# A nanobody against a bacterial DUF3870 protein

The starting design is a nanobody of 114 residues that sits against a helical face and neighbouring loops of a bacterial DUF3870 domain-containing protein, using its three CDR loops and part of its framework. Every structure here is computed, and every verdict on binding is drawn from those models rather than from measurement.

Target sequence: MKKDLVFISGYAKLPGGISAADIYTSVGIGVLVSRSTGEILEADCTLVTDVGRKFIKSILVGKNLRDFVAIEEDINDNYFGPARKALVSATKKCHEKYISIIEGLETRDY

Starting nanobody: QVQLVESGGGLVQVGGSLRLSCVVSGSVSSLSQMGWYRQAPGKRREMVADIVSKSNPKYAGSVKGRFTISRDNAKKTSYLQMNNVKPEDTGVYYCRLHDQPHYWGQGTQVTVSS

Computed backbone of the complex, before any changes:
Amino acid sequence: MKKDLVFISGYAKLPGGISAADIYTSVGIGVLVSRSTGEILEADCTLVTDVGRKFIKSILVGKNLRDFVAIEEDINDNYFGPARKALVSATKKCHEKYISIIEGLETRDY
Amino acid sequence: QVQLVESGGGLVQVGGSLRLSCVVSGSVSSLSQMGWYRQAPGKRREMVADIVSKSNPKYAGSVKGRFTISRDNAKKTSYLQMNNVKPEDTGVYYCRLHDQPHYWGQGTQVTVSS
Repeated sequence: MKKDLVFISGYAKLPGGISAADIYTSVGIGVLVSRSTGEILEADCTLVTDVGRKFIKSILVGKNLRDFVAIEEDINDNYFGPARKALVSATKKCHEKYISIIEGLETRDY
Repeated sequence: QVQLVESGGGLVQVGGSLRLSCVVSGSVSSLSQMGWYRQAPGKRREMVADIVSKSNPKYAGSVKGRFTISRDNAKKTSYLQMNNVKPEDTGVYYCRLHDQPHYWGQGTQVTVSS
């Protein structure tokens, strides 16, 4: 039996900028989403600061993962740190995975 | 490159109906999600409907029961049937494909008059 609540995650690279070695790092987005409706019920990310994590959570929770544009616009309009593009990309991967999940369910049943 | 062309807009009286079309051209890997957005003057674009596959539509609360989204994958086209239109439905309507890069075309103007 498939549960309605599913966990979806996405990761994106942060290009260099670490002074010692130009080491690639990643930012991750995790969401708990309703399979049937697409509503994001819980969200977290791998930003270092608690304020940053809480802010990204506030953008994501209550939105619908079917509507990536609304999420993209809020991040672009209100997030002014070096992870902005990576957060958009990681969230886009979450969106794409959700669409594949519901596309597979609809295709199989019909 | 992928292009999206919206059409079917125009002037419509309150309570009337209008059918919008969105034709996708160019090379696409899949037609996974097709969506319709609208923008009233001075407001952000908002999603009014989307459809995944042929049979998984979702609607904004403000249009549910009045609008119907559909798609014809052979024609790479999405349709938005607008019934019982209201003044607040006035705006420029855009379609969008689940795709990269992001592209907003010129849209199609819908004006609801009393």

Residues are numbered sequentially along each chain, not by an antibody scheme. The target's Arg66 projects from a loop toward CDR2, where it forms a salt bridge with the binder's Asp50, hydrogen-bonds to Asn56 and lies against Lys58. Along an adjacent target helix, Ile99 and Ile102 meet the binder's Val52, while His95 and Glu96 meet His98 of CDR3. The acidic end of this helix, Glu103 and Glu106, accepts hydrogen bonds from the binder's Ser32, Ser55 and Asn56.

On the other side, the binder's Tyr37, Arg96 and Trp104 surround the target's Val69, and framework Arg44 pairs with the target's Asp74 and Asp77. Each candidate below is made from, and compared with, the best design so far, called the template.

## The surfaces around the target's Ile99 and Val69

The first candidate combines S30R in CDR1 with V52I in CDR2, and is predicted to bind more tightly. The binder's Ser30 has no lasting contact, whereas arginine reaches the target's Glu103 to form a salt bridge. Ile52 keeps valine's contacts with the target's Ile99 and Ile102, leaves Glu103 and touches Arg66 instead. Charge pairing and fuller nonpolar packing are both plausible contributors, but cannot be separated here. Both mutations enter the template.

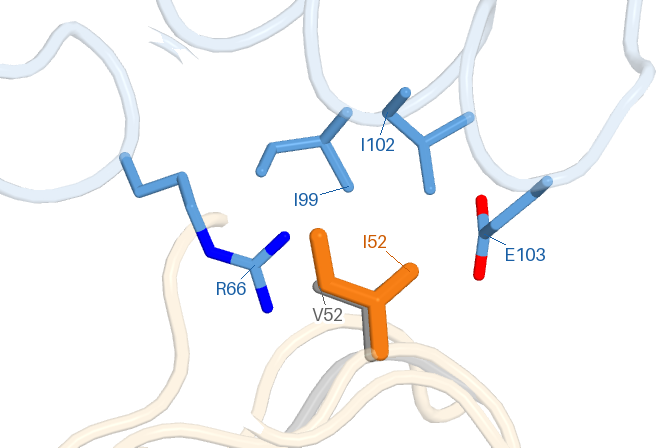
V52I beside the target's Arg66, Ile99, Ile102 and Glu103, with the old side chain in gray, the new one in orange and target residues in blue. Dashes in these pictures mark polar contacts in a single prediction; some don't hold up in repeat predictions, and the text doesn't count them.

R96E, in CDR3, is predicted to be severely damaging. The binder's Arg96 rests against the target's Val69, and with glutamate there the complex has no reliable placement. The shorter side chain probably covers the valine less well, and it brings negative charge near the target's Glu72.

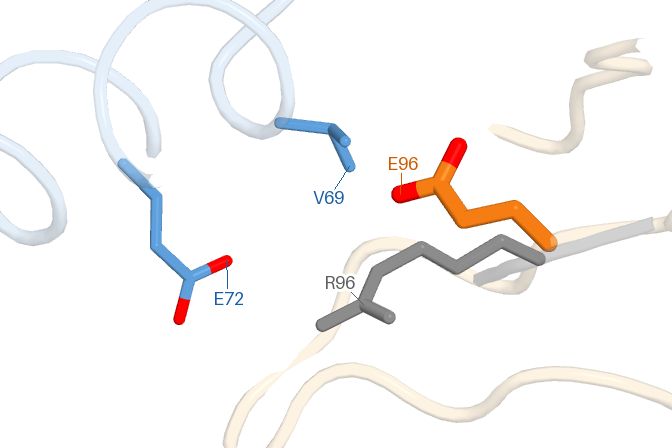
R96E overlaid on the template's pose, with the target's Val69 and Glu72.

Pairing K58V in CDR2 with H98Y in CDR3 is predicted to impair binding. Valine still touches the target's Arg66, as lysine does. Tyr98 keeps only His95 of the histidine's target partners, losing Glu96 and Ile99, while the binder's Tyr37 gains packing against the target's Asp67. This candidate alone cannot show which mutation is responsible.

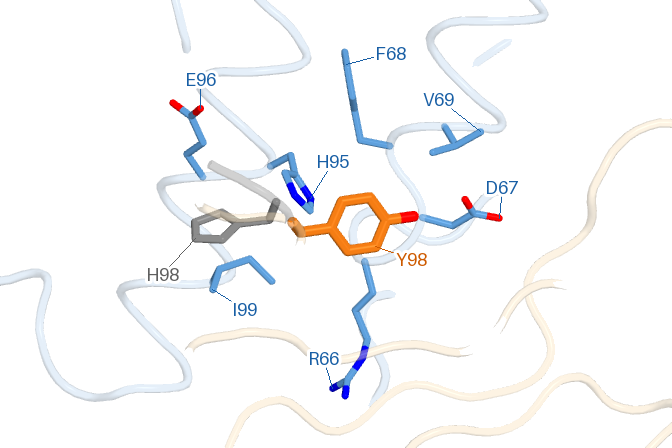
H98Y among target residues including His95, Glu96 and Ile99.

## The loops flanking the target's Arg66

R30H in CDR1, together with D50T and I52N in CDR2, is expected to reduce affinity sharply. No convincing complex emerges. In the template, the binder's Arg30 and Asp50 form salt bridges with the target's Glu103 and Arg66, and Ile52 covers the target's Ile99 and Ile102. Mostly neutral histidine and uncharged threonine are poor substitutes in ion pairs, and asparagine is polar for such a greasy patch, so any of these changes could contribute.

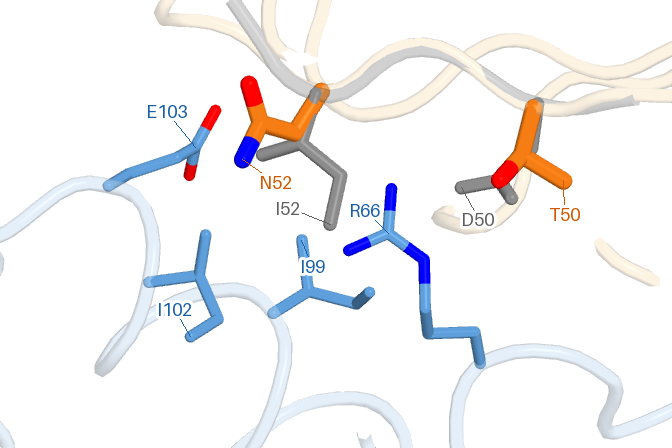
I52N and D50T overlaid on the template's pose, with the target's Arg66, Ile99, Ile102 and Glu103.

With D50E and K58E, both in CDR2, the nanobody is predicted to bind far more weakly. Its position on the target becomes uncertain, although acids might seem natural partners for the target's Arg66. Glu50 may be too long to reproduce the aspartate's salt bridge, or Glu58 may fail to replace the lysine's packing against that arginine. Complementary charge alone does not appear to suffice.

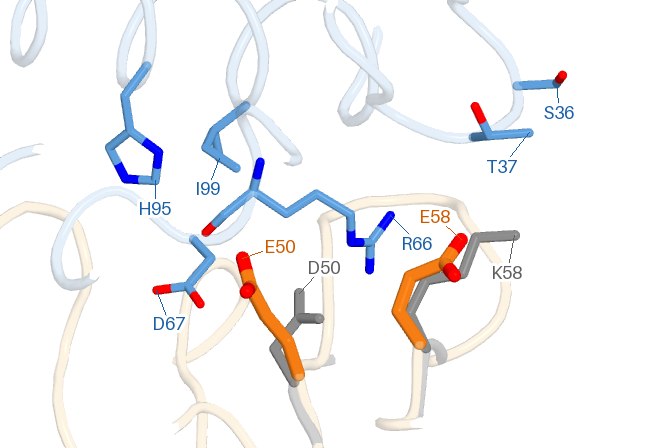
K58E and D50E overlaid on the template's pose, near the target's Ser36, Thr37, Arg66 and Asp67.

The combination of P57D in CDR2 and D99P in CDR3 is predicted to be very harmful. The binder's Pro57 only grazes the target's Arg66, and Asp99 only grazes Glu96, yet the candidate finds no dependable binding mode. Such faint contacts do not explain the loss. Removing one proline and introducing another may reshape the loops that present more important residues.

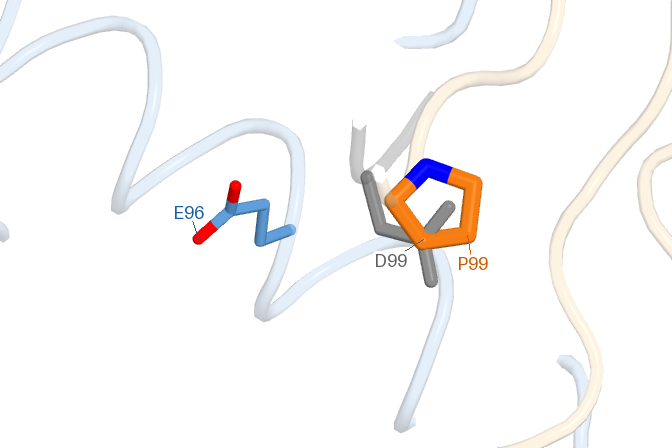
D99P overlaid on the template's pose, beside the target's Glu96.

K58V on its own is expected to reduce affinity. Valine retains contact with the target's Arg66, while the distant framework Arg44 loses a hydrogen bond to the backbone of the target's Glu73. Lysine's long, flexible chain may lie along the arginine better than a short branched one, despite their like charges. This mutation could therefore account for the earlier loss alongside H98Y.

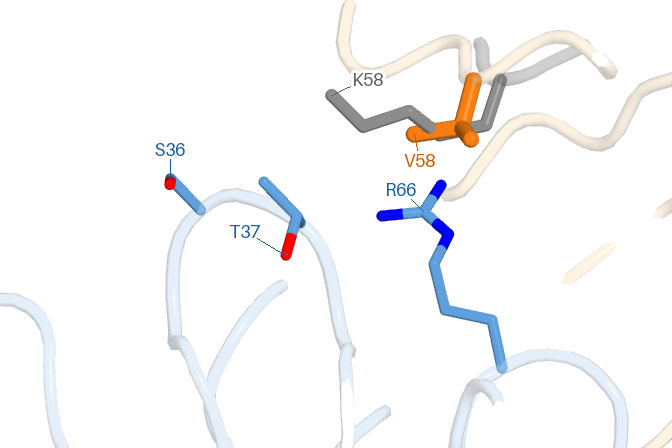
K58V with the target's Ser36, Thr37 and Arg66.

## Along the target helix from Lys92 to Glu106

A candidate carrying S32R in CDR1 with H98Y and H102Y in CDR3 is predicted to improve binding. Where the binder's Ser32 offers a hydrogen bond to the target's Glu103, arginine lies against that residue, forms a salt bridge with it and hydrogen-bonds to the target's Ser100. Tyr98 here contacts the target's Glu96 and Ile99 but not His95. Position 102 leaves the target's Phe68, and its new tyrosine rests against Lys92 and His95, hydrogen-bonding to the latter.

The binder's Arg44 again loses its bond to the target's Glu73 backbone, so that bond seems dispensable. Added charge pairing and broader aromatic coverage of the helix could both help, though no single mutation can be credited. All three join the template.

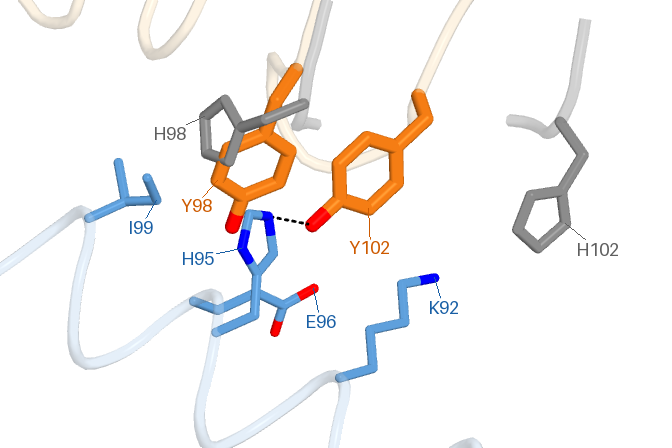
H102Y and H98Y with the target's Lys92, His95, Glu96 and Ile99, the earlier binder overlaid on the new pose.

N56P, in CDR2, is predicted to be tolerated, with no clear gain. The binder's Asn56 hydrogen-bonds to the target's Arg66 through both backbone and side chain, and touches Ile102. Proline merely brushes Arg66, while the binder's Ser53 gains a hydrogen bond to the target's Glu103. That bond, or a stiffer loop, may offset the losses. The template keeps asparagine.

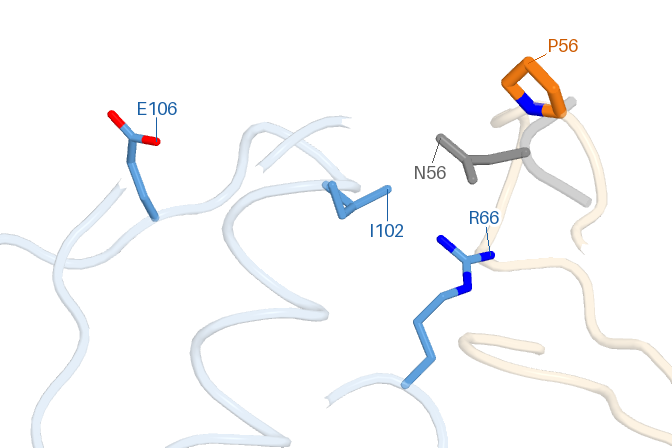
N56P near the target's Arg66, Ile102 and Glu106.

The CDR2 charge reversal K54D is predicted to be harmless, but no better. Neither residue makes a persistent contact with the target, which probably explains the indifference. The binder's Arg44 recovers its bond to the target's Glu73 backbone without evident benefit, and the mutation is not retained.

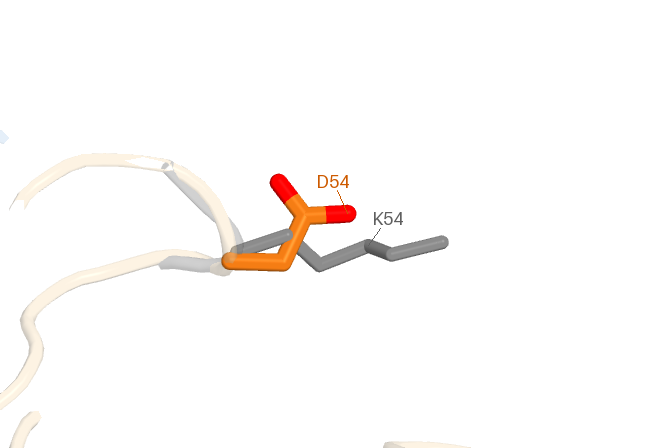
K54D, with no target residue close enough to be drawn.

Introducing S53Y and N56R into CDR2 is predicted to impair binding greatly. The model no longer settles on a trustworthy arrangement. The binder's Ser53 scarcely reaches the target's Glu103, and a bulky tyrosine may crowd that edge. Arginine at 56 would replace a hydrogen-bonding partner of the target's Arg66 with a like charge. Since proline is tolerated there, added bulk or repulsion is a likelier cause than lost bonds alone.

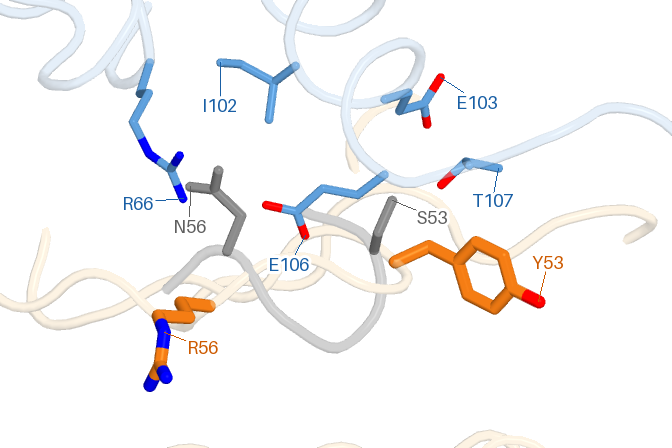
N56R and S53Y with the target's Arg66, Ile102, Glu103, Glu106 and Thr107.

I52D with S55K, also in CDR2, is predicted to be highly damaging. This candidate too lacks a credible docked position. The binder's Ser55 has no stable contact in the template, but Ile52 sits against the target's Arg66, Ile99 and Ile102. Burying a carboxylate against isoleucines should be costly, which agrees with the earlier candidate containing Asn52, although neither isolates this position.

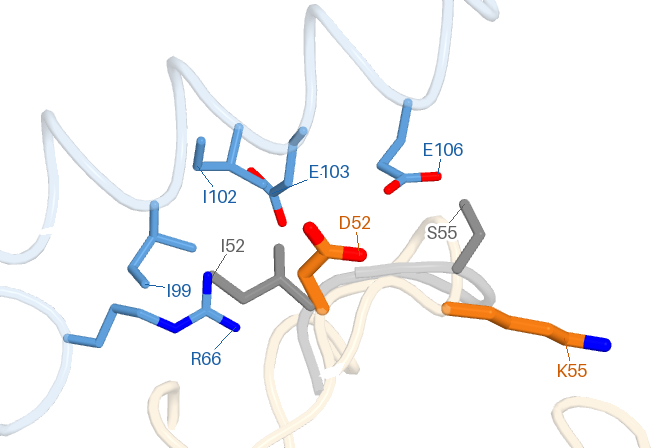
I52D and S55K overlaid on the template's pose, with the target's Arg66, Ile99, Ile102, Glu103 and Glu106.

For N56S in CDR2 plus Y98K in CDR3, the prediction is much weaker binding. No well-defined complex is obtained. Serine may be too short to copy asparagine's contacts with the target's Arg66 and Ile102, though the proline result suggests these can be spared. Suspicion thus leans toward lysine, which lacks the flat ring that histidine or tyrosine lays over the target's Glu96 and Ile99.

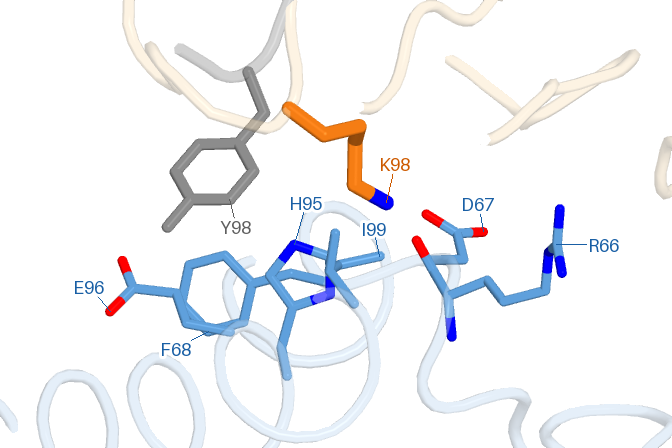
Y98K overlaid on the template's pose, among target residues including His95, Glu96 and Ile99.

## The CDR3 backbone and the acidic rim

P101G, in CDR3, is predicted to be advantageous. Neither proline nor glycine holds a contact with the target, and the neighbouring Tyr102 loses its hydrogen bond to the target's His95, so the contacts offer no direct explanation. Glycine may let the loop relax, and Tyr102 in this model hydrogen-bonds to the target's Glu96 instead. The mutation becomes part of the template.

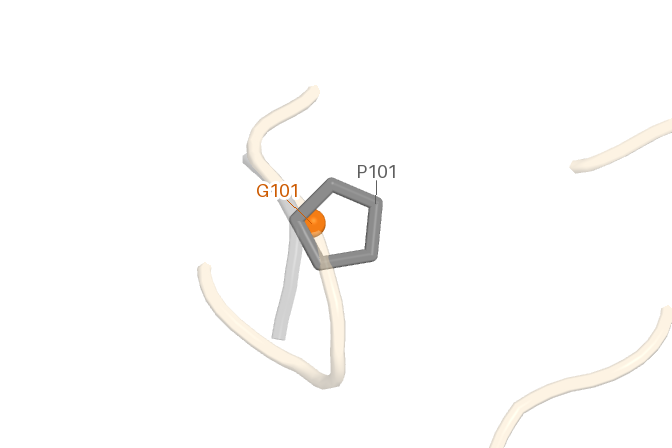
P101G, with no target residue near enough to be shown.

Together, R30N and R32I in CDR1 are expected to reduce affinity substantially. Both salt bridges to the target's Glu103 disappear, along with the hydrogen bond to its Ser100. Asn30 has no regular partner, and Ile32 simply leans against the glutamate. Elsewhere, the binder's Tyr102 switches its hydrogen bond from the target's Glu96 back to His95, and Arg44 touches the target's Glu73. Positive charge facing Glu103 appears important, though the share of each arginine is unresolved.

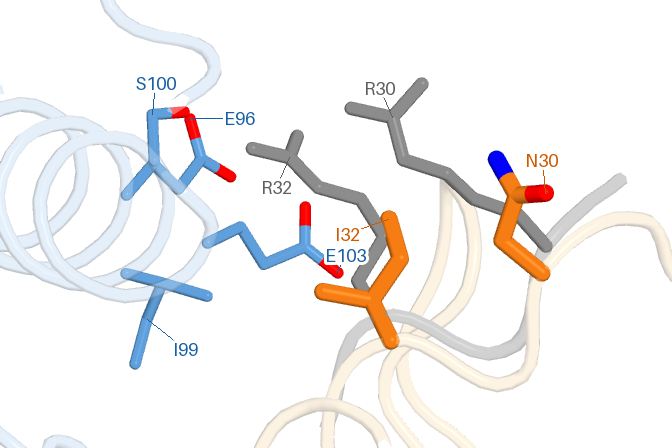
R32I and R30N with the target's Glu96, Ile99, Ser100 and Glu103.

S53G, in CDR2, is predicted to leave binding essentially unchanged. The binder's Ser53 now hydrogen-bonds to the target's Glu106, and glycine gives this up, while Arg44 gains contact with the target's Glu73. A bond at the rim, where water can substitute, is probably worth little. The template keeps serine.

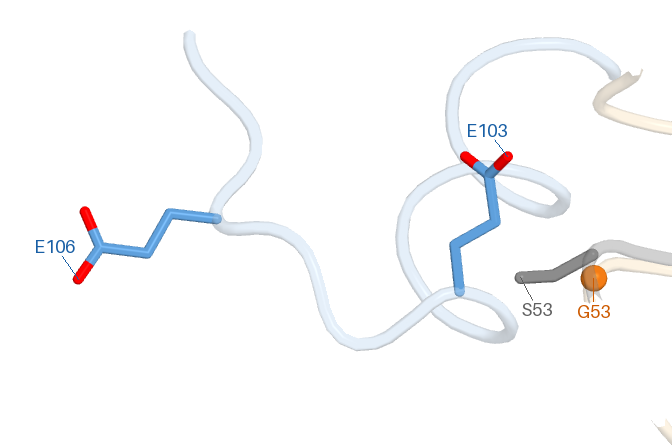
S53G beside the target's Glu103 and Glu106.

## The interface as a whole

The best design carries S30R, S32R, V52I, H98Y, P101G and H102Y. It is predicted to bind far more tightly than the starting nanobody, and its interface is modelled with confidence.

Final nanobody: QVQLVESGGGLVQVGGSLRLSCVVSGSVSRLRQMGWYRQAPGKRREMVADIISKSNPKYAGSVKGRFTISRDNAKKTSYLQMNNVKPEDTGVYYCRLYDQGYYWGQGTQVTVSS

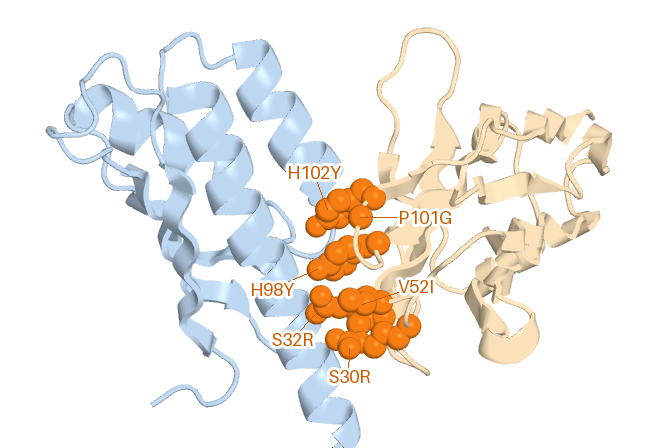
The whole final complex, with the target in pale blue, the binder in pale orange and the side chains that differ from the start as orange spheres.

The predictions favor a binder that matches the changing chemistry of the target's helix: arginines at 30 and 32 facing Glu103, a nonpolar residue such as isoleucine at 52 over Ile99 and Ile102, and aromatic rings at 98 and 102 along the stretch from Lys92 to Ile99. Around the target's Arg66, they favor keeping the binder's Asp50 as an ion partner and Lys58 as a long neighbour. Arg96 is preferred against the target's Val69, and glycine over proline at binder position 101. The framework's Tyr37, Arg44, Met47 and Trp104 persist against the target's Asp67, Val69, Asp74 and Asp77, but are untested by mutation.

Binder positions 53, 54 and 56 accept glycine, aspartate and proline respectively, without predicted gain. The models argue most directly against an acid at 96, valine at 58 and removal of both CDR1 arginines. On the evidence of combined mutations only, they also discourage polar residues at 52, replacing Asp50, lysine at 98, large side chains at 53 and 56, and removing the proline at 57 while adding one at 99.